# Fitting an antibody to an RNase III domain

How does an antibody grip a surface that mixes oily helices with charged side chains? Burying hydrocarbon is generally favorable, but taking water away from a charge has a cost. The RNase III domain of Ribonuclease 3 from Xylella fastidiosa poses both problems at one site.

Target sequence: ASDYQQRIGYVFTDPSLLLQALRHRSAGTPHNERLEFLGDSVVNLLIAEALFQRWPRADEGALTRARSELVRETSLASIARTMQLGEQLILGPGELKSGGHRRDSILADAVEAVIAAIYLDAD

Starting antibody Fv: VH: EVQLVQSGAEVKKPGASVKVSCKASGYTSGFYSMHWVRQAPGQGLEWIGGINTVSGDTIYRRKFQGRVTMTADTSTSTVYMELSSLRSEDTAVYYCARFEIVSPAYWGQGTLVTVSS VL: DVQVTQSPSSLSASVGDRVTITCRSSQSVTLQFLYNWLSWYLHKPGKAPQLLIYEASKRASGVPDRFSGSGSGTDFTLTISSLQPEDFATYYCMQDYRFPVTFGQGTKVEIK

All structures and binding outcomes here are computed, and none is measured. Binder residues carry H: or L: for the heavy or light chain, target residues have no prefix, and numbering is sequential along each chain rather than by an antibody scheme. Each round mutates the template, the best design so far, which changes only when a variant outranks it.

## The charged edge and the helical patch

What would you expect H:V54D to do to binding, if anything? Probably strengthen it, by prediction. In CDR-H2, valine only grazes R65, whereas aspartate forms a salt bridge with it. Pairing that charge plausibly explains the gain, although nearby packing also shifts, with H:I101 reaching A66 and E69. The mutation joins the template.

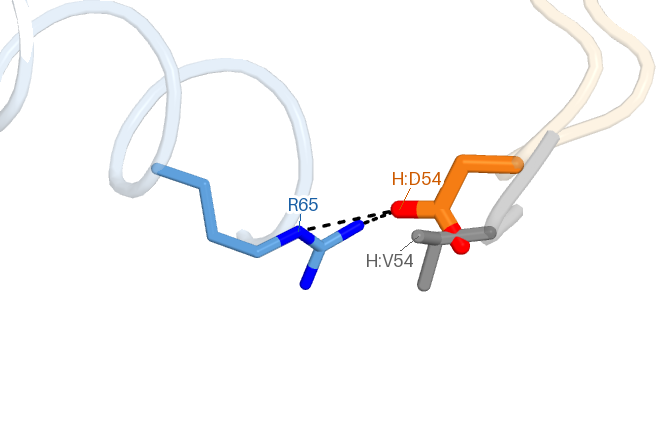
H:V54D beside R65, with the old side chain gray, the new one orange and target residues blue. In every panel, a dashed line is a polar contact in that particular model; a bond that most other predictions lack is treated as absent in the text.

Is the L:F33M variant worse at binding than the template? No, they are predicted to be comparable. This CDR-L1 phenylalanine covers a hydrophobic patch formed by I8, I79, M83, V111, V114, I115 and I118. Methionine retains I8, M83, V114 and I115, so a flexible nonpolar chain seems an adequate substitute. Phenylalanine stays.

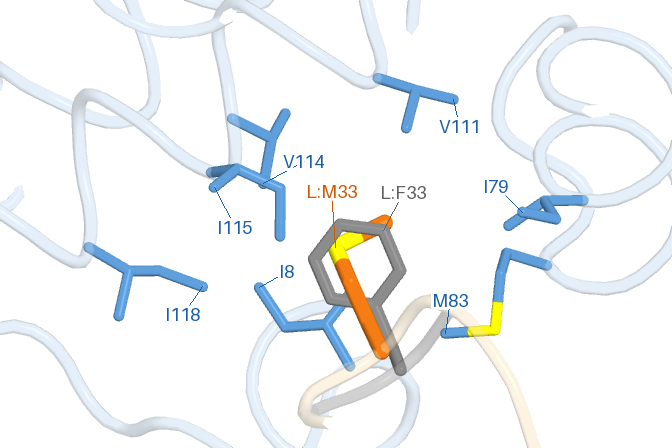
L:F33M among I8, I79, M83, V111, V114, I115 and I118.

If the template acquires H:S33R, which way does binding move? Downward, the prediction says. The small CDR-H1 serine rests against W55, while arginine hardly meets it. A long, charged side chain probably fits poorly beside this ring, and the template keeps serine.

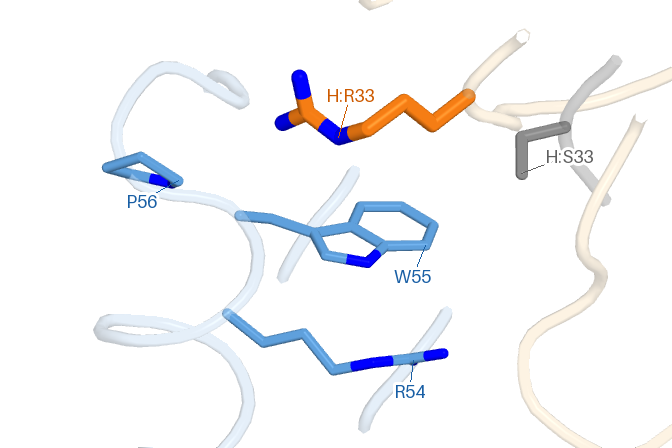
H:S33R near R54, W55 and P56.

## CDR-L1, CDR-H1 and CDR-L3

What would you expect from L:L31F together with L:R98H? Much weaker predicted binding. In the template, L:L31 lies against L46 and I47, and L:R98 hydrogen-bonds to Q53. The variant cannot be placed reliably on the target, so no new contacts explain the drop, and neither mutation can be blamed alone.

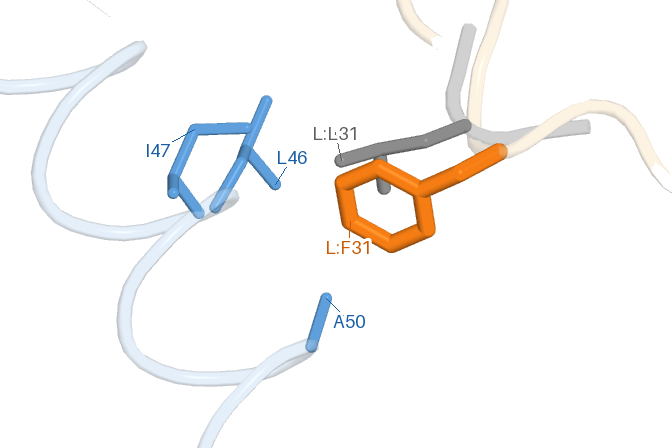
L:L31F with L46, I47 and A50.

Is a variant carrying H:F31W and L:L31F worse than the template? Yes, far worse by prediction. H:F31 ordinarily touches A66 and hydrogen-bonds through its backbone to E69, but again no dependable binding geometry emerges. Both rejected pairs contain L:L31F, which suggests that a ring is too bulky beside L46 and I47, though it is never tested alone.

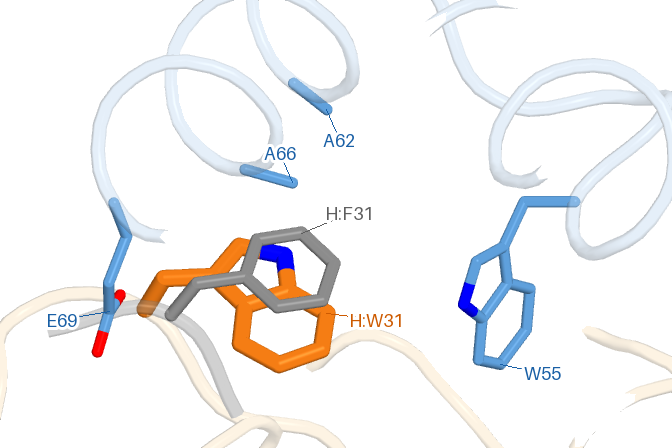
H:F31W, laid onto the template's pose, with W55, A62, A66 and E69.

Suppose the template gains L:L31I and L:F99R: where does binding go? Most likely upward, as modelled. Isoleucine keeps L46 but loses I47. In CDR-L3, arginine lies against R54 and W55 as phenylalanine does, despite bringing a positive charge near R54. Elsewhere, H:F31 gains W55 and L:W37 gains R54. These indirect changes may help, but the credit cannot be divided. Both mutations carry forward.

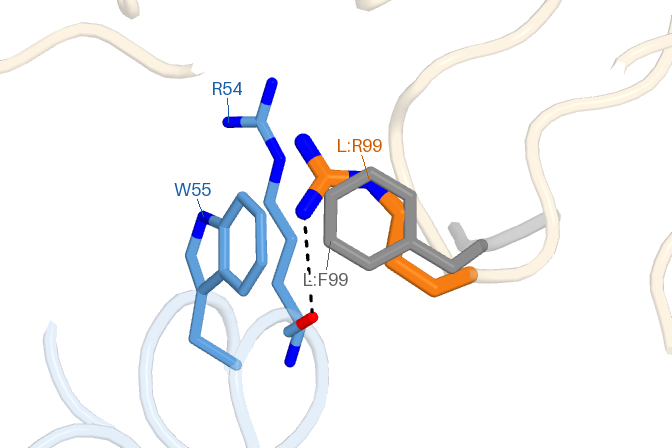
L:F99R beside R54 and W55.

## Around R54 and the W55 loop

What should L:W37F do to the strength of binding? The prediction is a sharp weakening. This CDR-L1 tryptophan spans R54 and L70. Phenylalanine loses L70 and scarcely reaches R54, while L:Q32 loses I115 and L:F33 loses I79. The smaller ring seems unable to bridge the gap, so tryptophan stays.

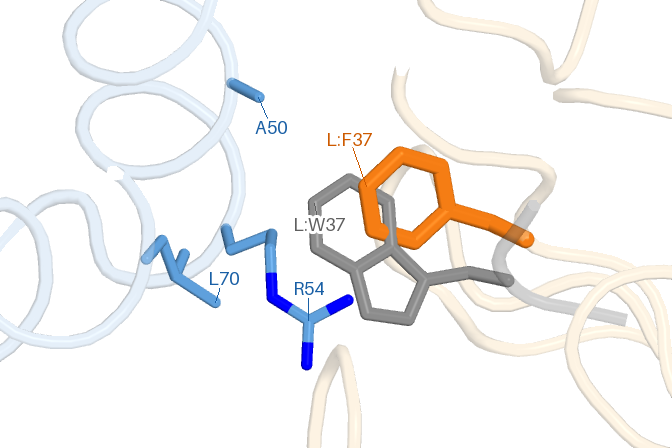
L:W37F with A50, R54 and L70.

Does H:D57F bind less well than the template? Yes, it is predicted to be worse. The CDR-H2 aspartate contacts R57, and phenylalanine adds W55 and A58. However, H:N52 loses W55 and H:I101 loses A66. The ring may win its contacts at the expense of other residues, and it is not kept.

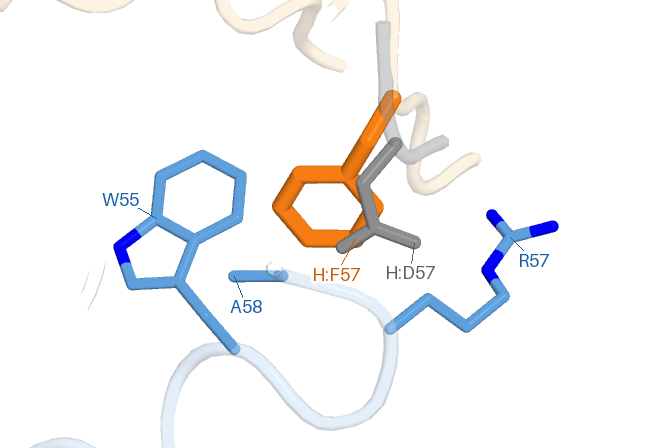
H:D57F with W55, R57 and A58.

Which direction would binding take with L:W37Y? Steeply downward, by prediction. Tyrosine only brushes R54 and L70, and new contacts from L:F33 and L:L34 come with losses elsewhere. Since both smaller aromatics fare badly, the breadth of tryptophan's double ring is probably what matters. The template retains it.

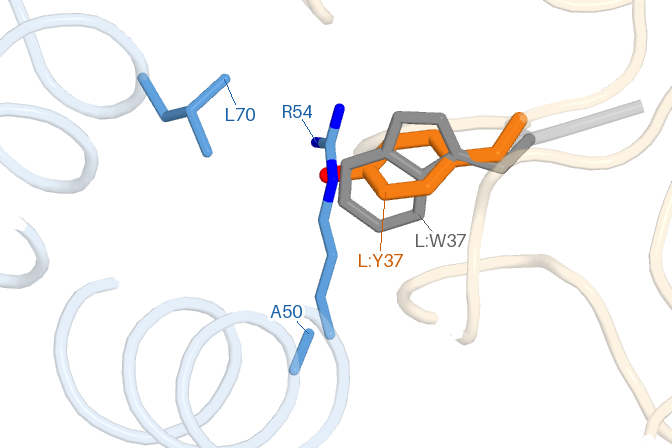
L:W37Y with A50, R54 and L70.

What effect, if any, would you expect of H:N52I? Stronger binding is predicted. Both side chains meet W55 from CDR-H2, but isoleucine offers hydrocarbon in place of a polar amide, probably a better match for the ring. Nearby, H:D57 trades its R57 contact for a hydrogen bond to the D59 backbone, despite their like charges. Isoleucine enters the template.

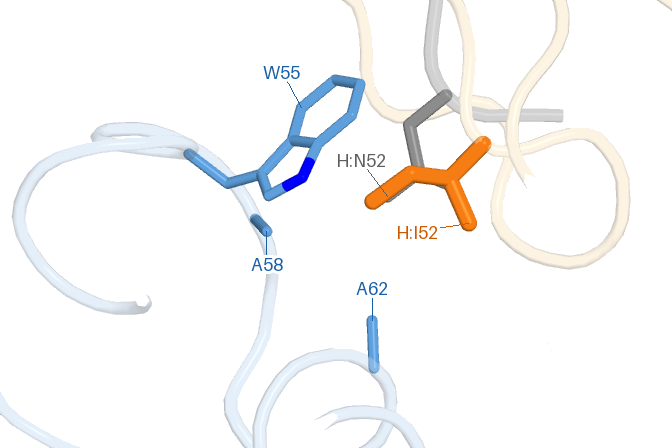
H:N52I with W55, A58 and A62.

Is L:R99F, which restores the starting residue, worse than the template? No, their computed binding is comparable. Phenylalanine keeps the packing against R54 and W55, giving up a hydrogen bond to the R54 backbone but also removing the like charge. These effects may cancel, which cautions against crediting arginine for the earlier paired gain. Arginine remains in the template.

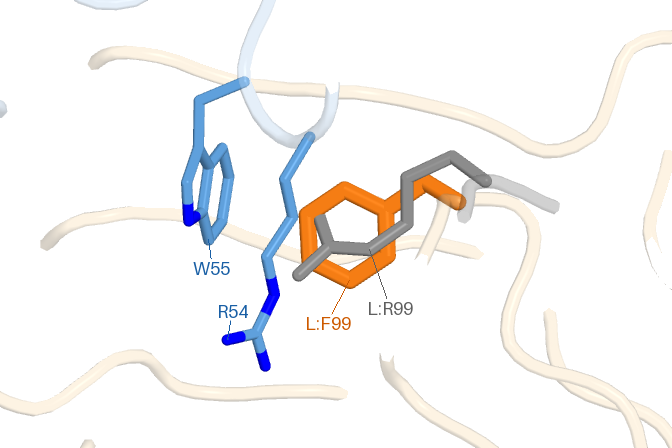
L:R99F beside R54 and W55.

## Light-chain contacts with the target backbone

If the template takes on L:Y35P, which way does binding move? Far downward, as modelled. The CDR-L1 tyrosine nestles against I47, L70 and I79 and hydrogen-bonds to the L70 backbone. Proline holds no stable contact, and the binder shifts, losing hydrogen bonds to E69 and D59. Both the missing aromatic ring and proline's constrained backbone may contribute. Tyrosine stays.

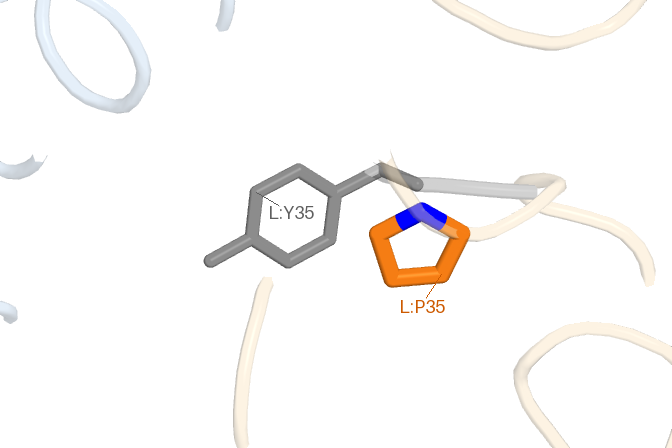
L:Y35P, with the old binder laid onto the new pose.

What would you expect L:R99W to do? Probably strengthen binding, the prediction suggests. Tryptophan removes the like charge beside R54, lies against W55 and makes a backbone-to-backbone hydrogen bond with R54. Around W55, H:F31 and H:I101 gain contact as H:S33 and H:H35 lose it. Charge removal alone is an unlikely explanation, since phenylalanine brings no gain; the larger ring may improve how W55 is enclosed. The mutation is carried forward.

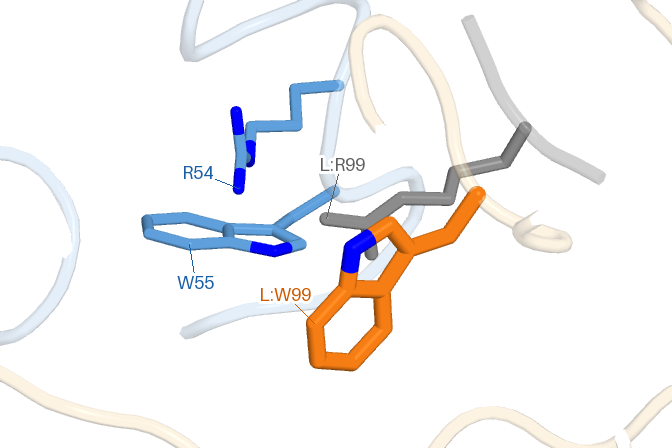
L:R99W beside R54 and W55.

## CDR-H2, CDR-H3 and CDR-L2

Is the H:S55Y variant a poorer binder than the template? No, they are predicted to be about equal. Serine merely skims D59, A62 and R65, whereas tyrosine rests on these and G61 and hydrogen-bonds to the G61 backbone. Meanwhile, H:T58 loses its backbone hydrogen bond to R57, perhaps offsetting the benefit. Serine stays.

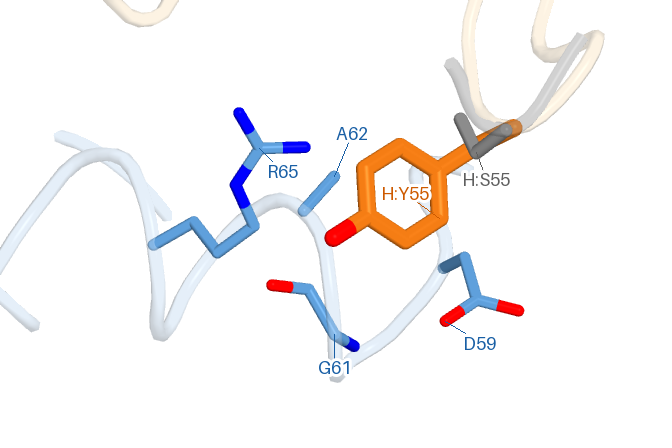
H:S55Y with D59, G61, A62 and R65.

Where would binding go with both H:V102I and L:K58R? Probably nowhere, as the prediction stays flat. In CDR-H3, isoleucine meets L70 just as valine does. In CDR-L2, lysine's contact with T82 gives way to a hydrogen bond from arginine to S78. Both mutations preserve their chemical class, which may explain the tie, and neither is adopted.

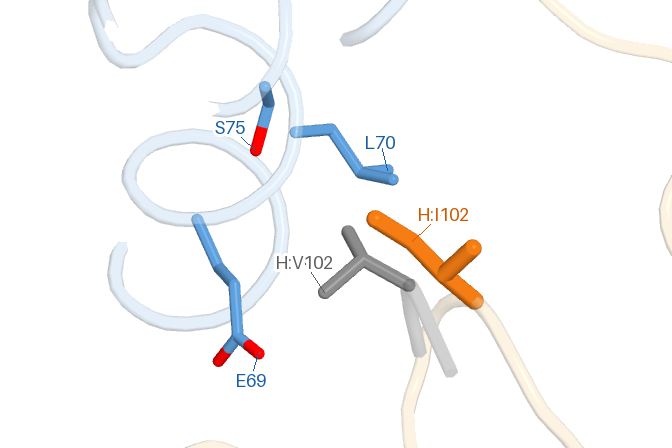
H:V102I with E69, L70 and S75.

## CDR-L1 against the helices

What might L:L34W do to binding? It is predicted to weaken it greatly. Leucine fits against V43, I79 and I115. Tryptophan leaves V43 and spreads onto M83, V111 and V114, in the patch occupied by L:F33, which loses I79 and V111. The neighboring rings appear to compete for one surface, and leucine stays.

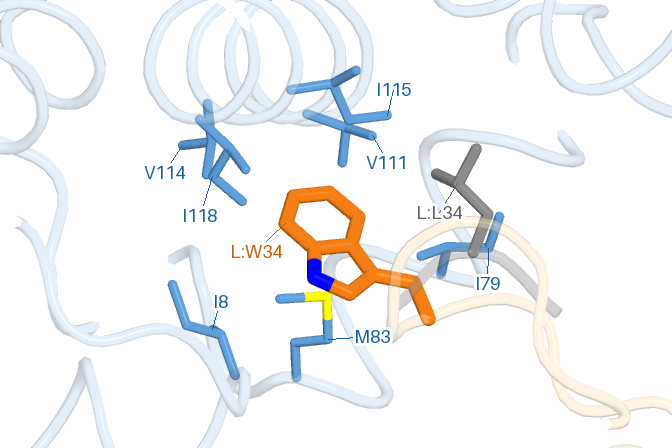
L:L34W among I8, I79, M83, V111, V114, I115 and I118.

Is L:Q32L worse at binding than the template? No, the predictions are comparable. Leucine keeps glutamine's contact with I115 and adds L46, but L:I31 loses L46 and H:T58 loses its hydrogen bond to R57. Packing seems merely to be redistributed, and glutamine remains.

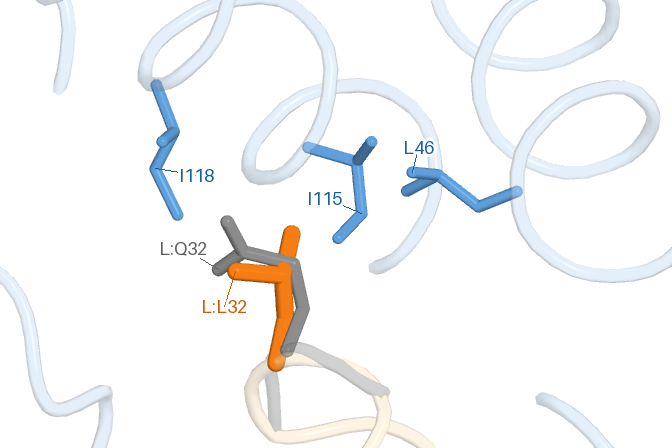
L:Q32L with L46, I115 and I118.

## The whole interface

The best design overall differs from the start by H:N52I, H:V54D, L:L31I and L:F99W. Its predicted binding is far better, and its interface is modelled with confidence.

Its sequence: VH: EVQLVQSGAEVKKPGASVKVSCKASGYTSGFYSMHWVRQAPGQGLEWIGGIITDSGDTIYRRKFQGRVTMTADTSTSTVYMELSSLRSEDTAVYYCARFEIVSPAYWGQGTLVTVSS VL: DVQVTQSPSSLSASVGDRVTITCRSSQSVTIQFLYNWLSWYLHKPGKAPQLLIYEASKRASGVPDRFSGSGSGTDFTLTISSLQPEDFATYYCMQDYRWPVTFGQGTKVEIK

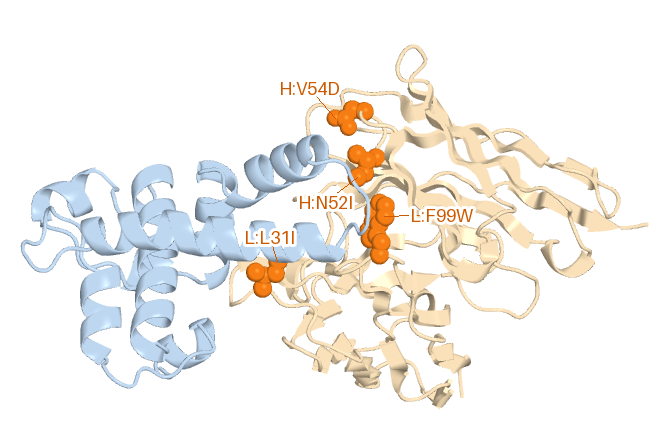
The final complex, with the target pale blue, the binder pale orange and side chains that differ from the start as orange spheres.

Along the helices, the predictions favor closely fitted hydrophobic side chains from CDR-L1: an aliphatic residue at L:31, phenylalanine or methionine at L:33, leucine at L:34, tyrosine at L:35 and tryptophan at L:37. Around W55, they favor isoleucine at H:52, tryptophan at L:99 and a small residue at H:33, with H:F31 and H:I101 completing the packing. Aspartates answer the target's arginines, H:D54 pairing with R65 and the unvaried L:D96 with R54.

The predictions argue against shrinking L:W37, putting proline at L:35, or adding large side chains such as tryptophan at L:34, arginine at H:33, phenylalanine at H:57 and possibly phenylalanine at L:31. On this target, they favor a side chain that suits its own patch while leaving room for its neighbors.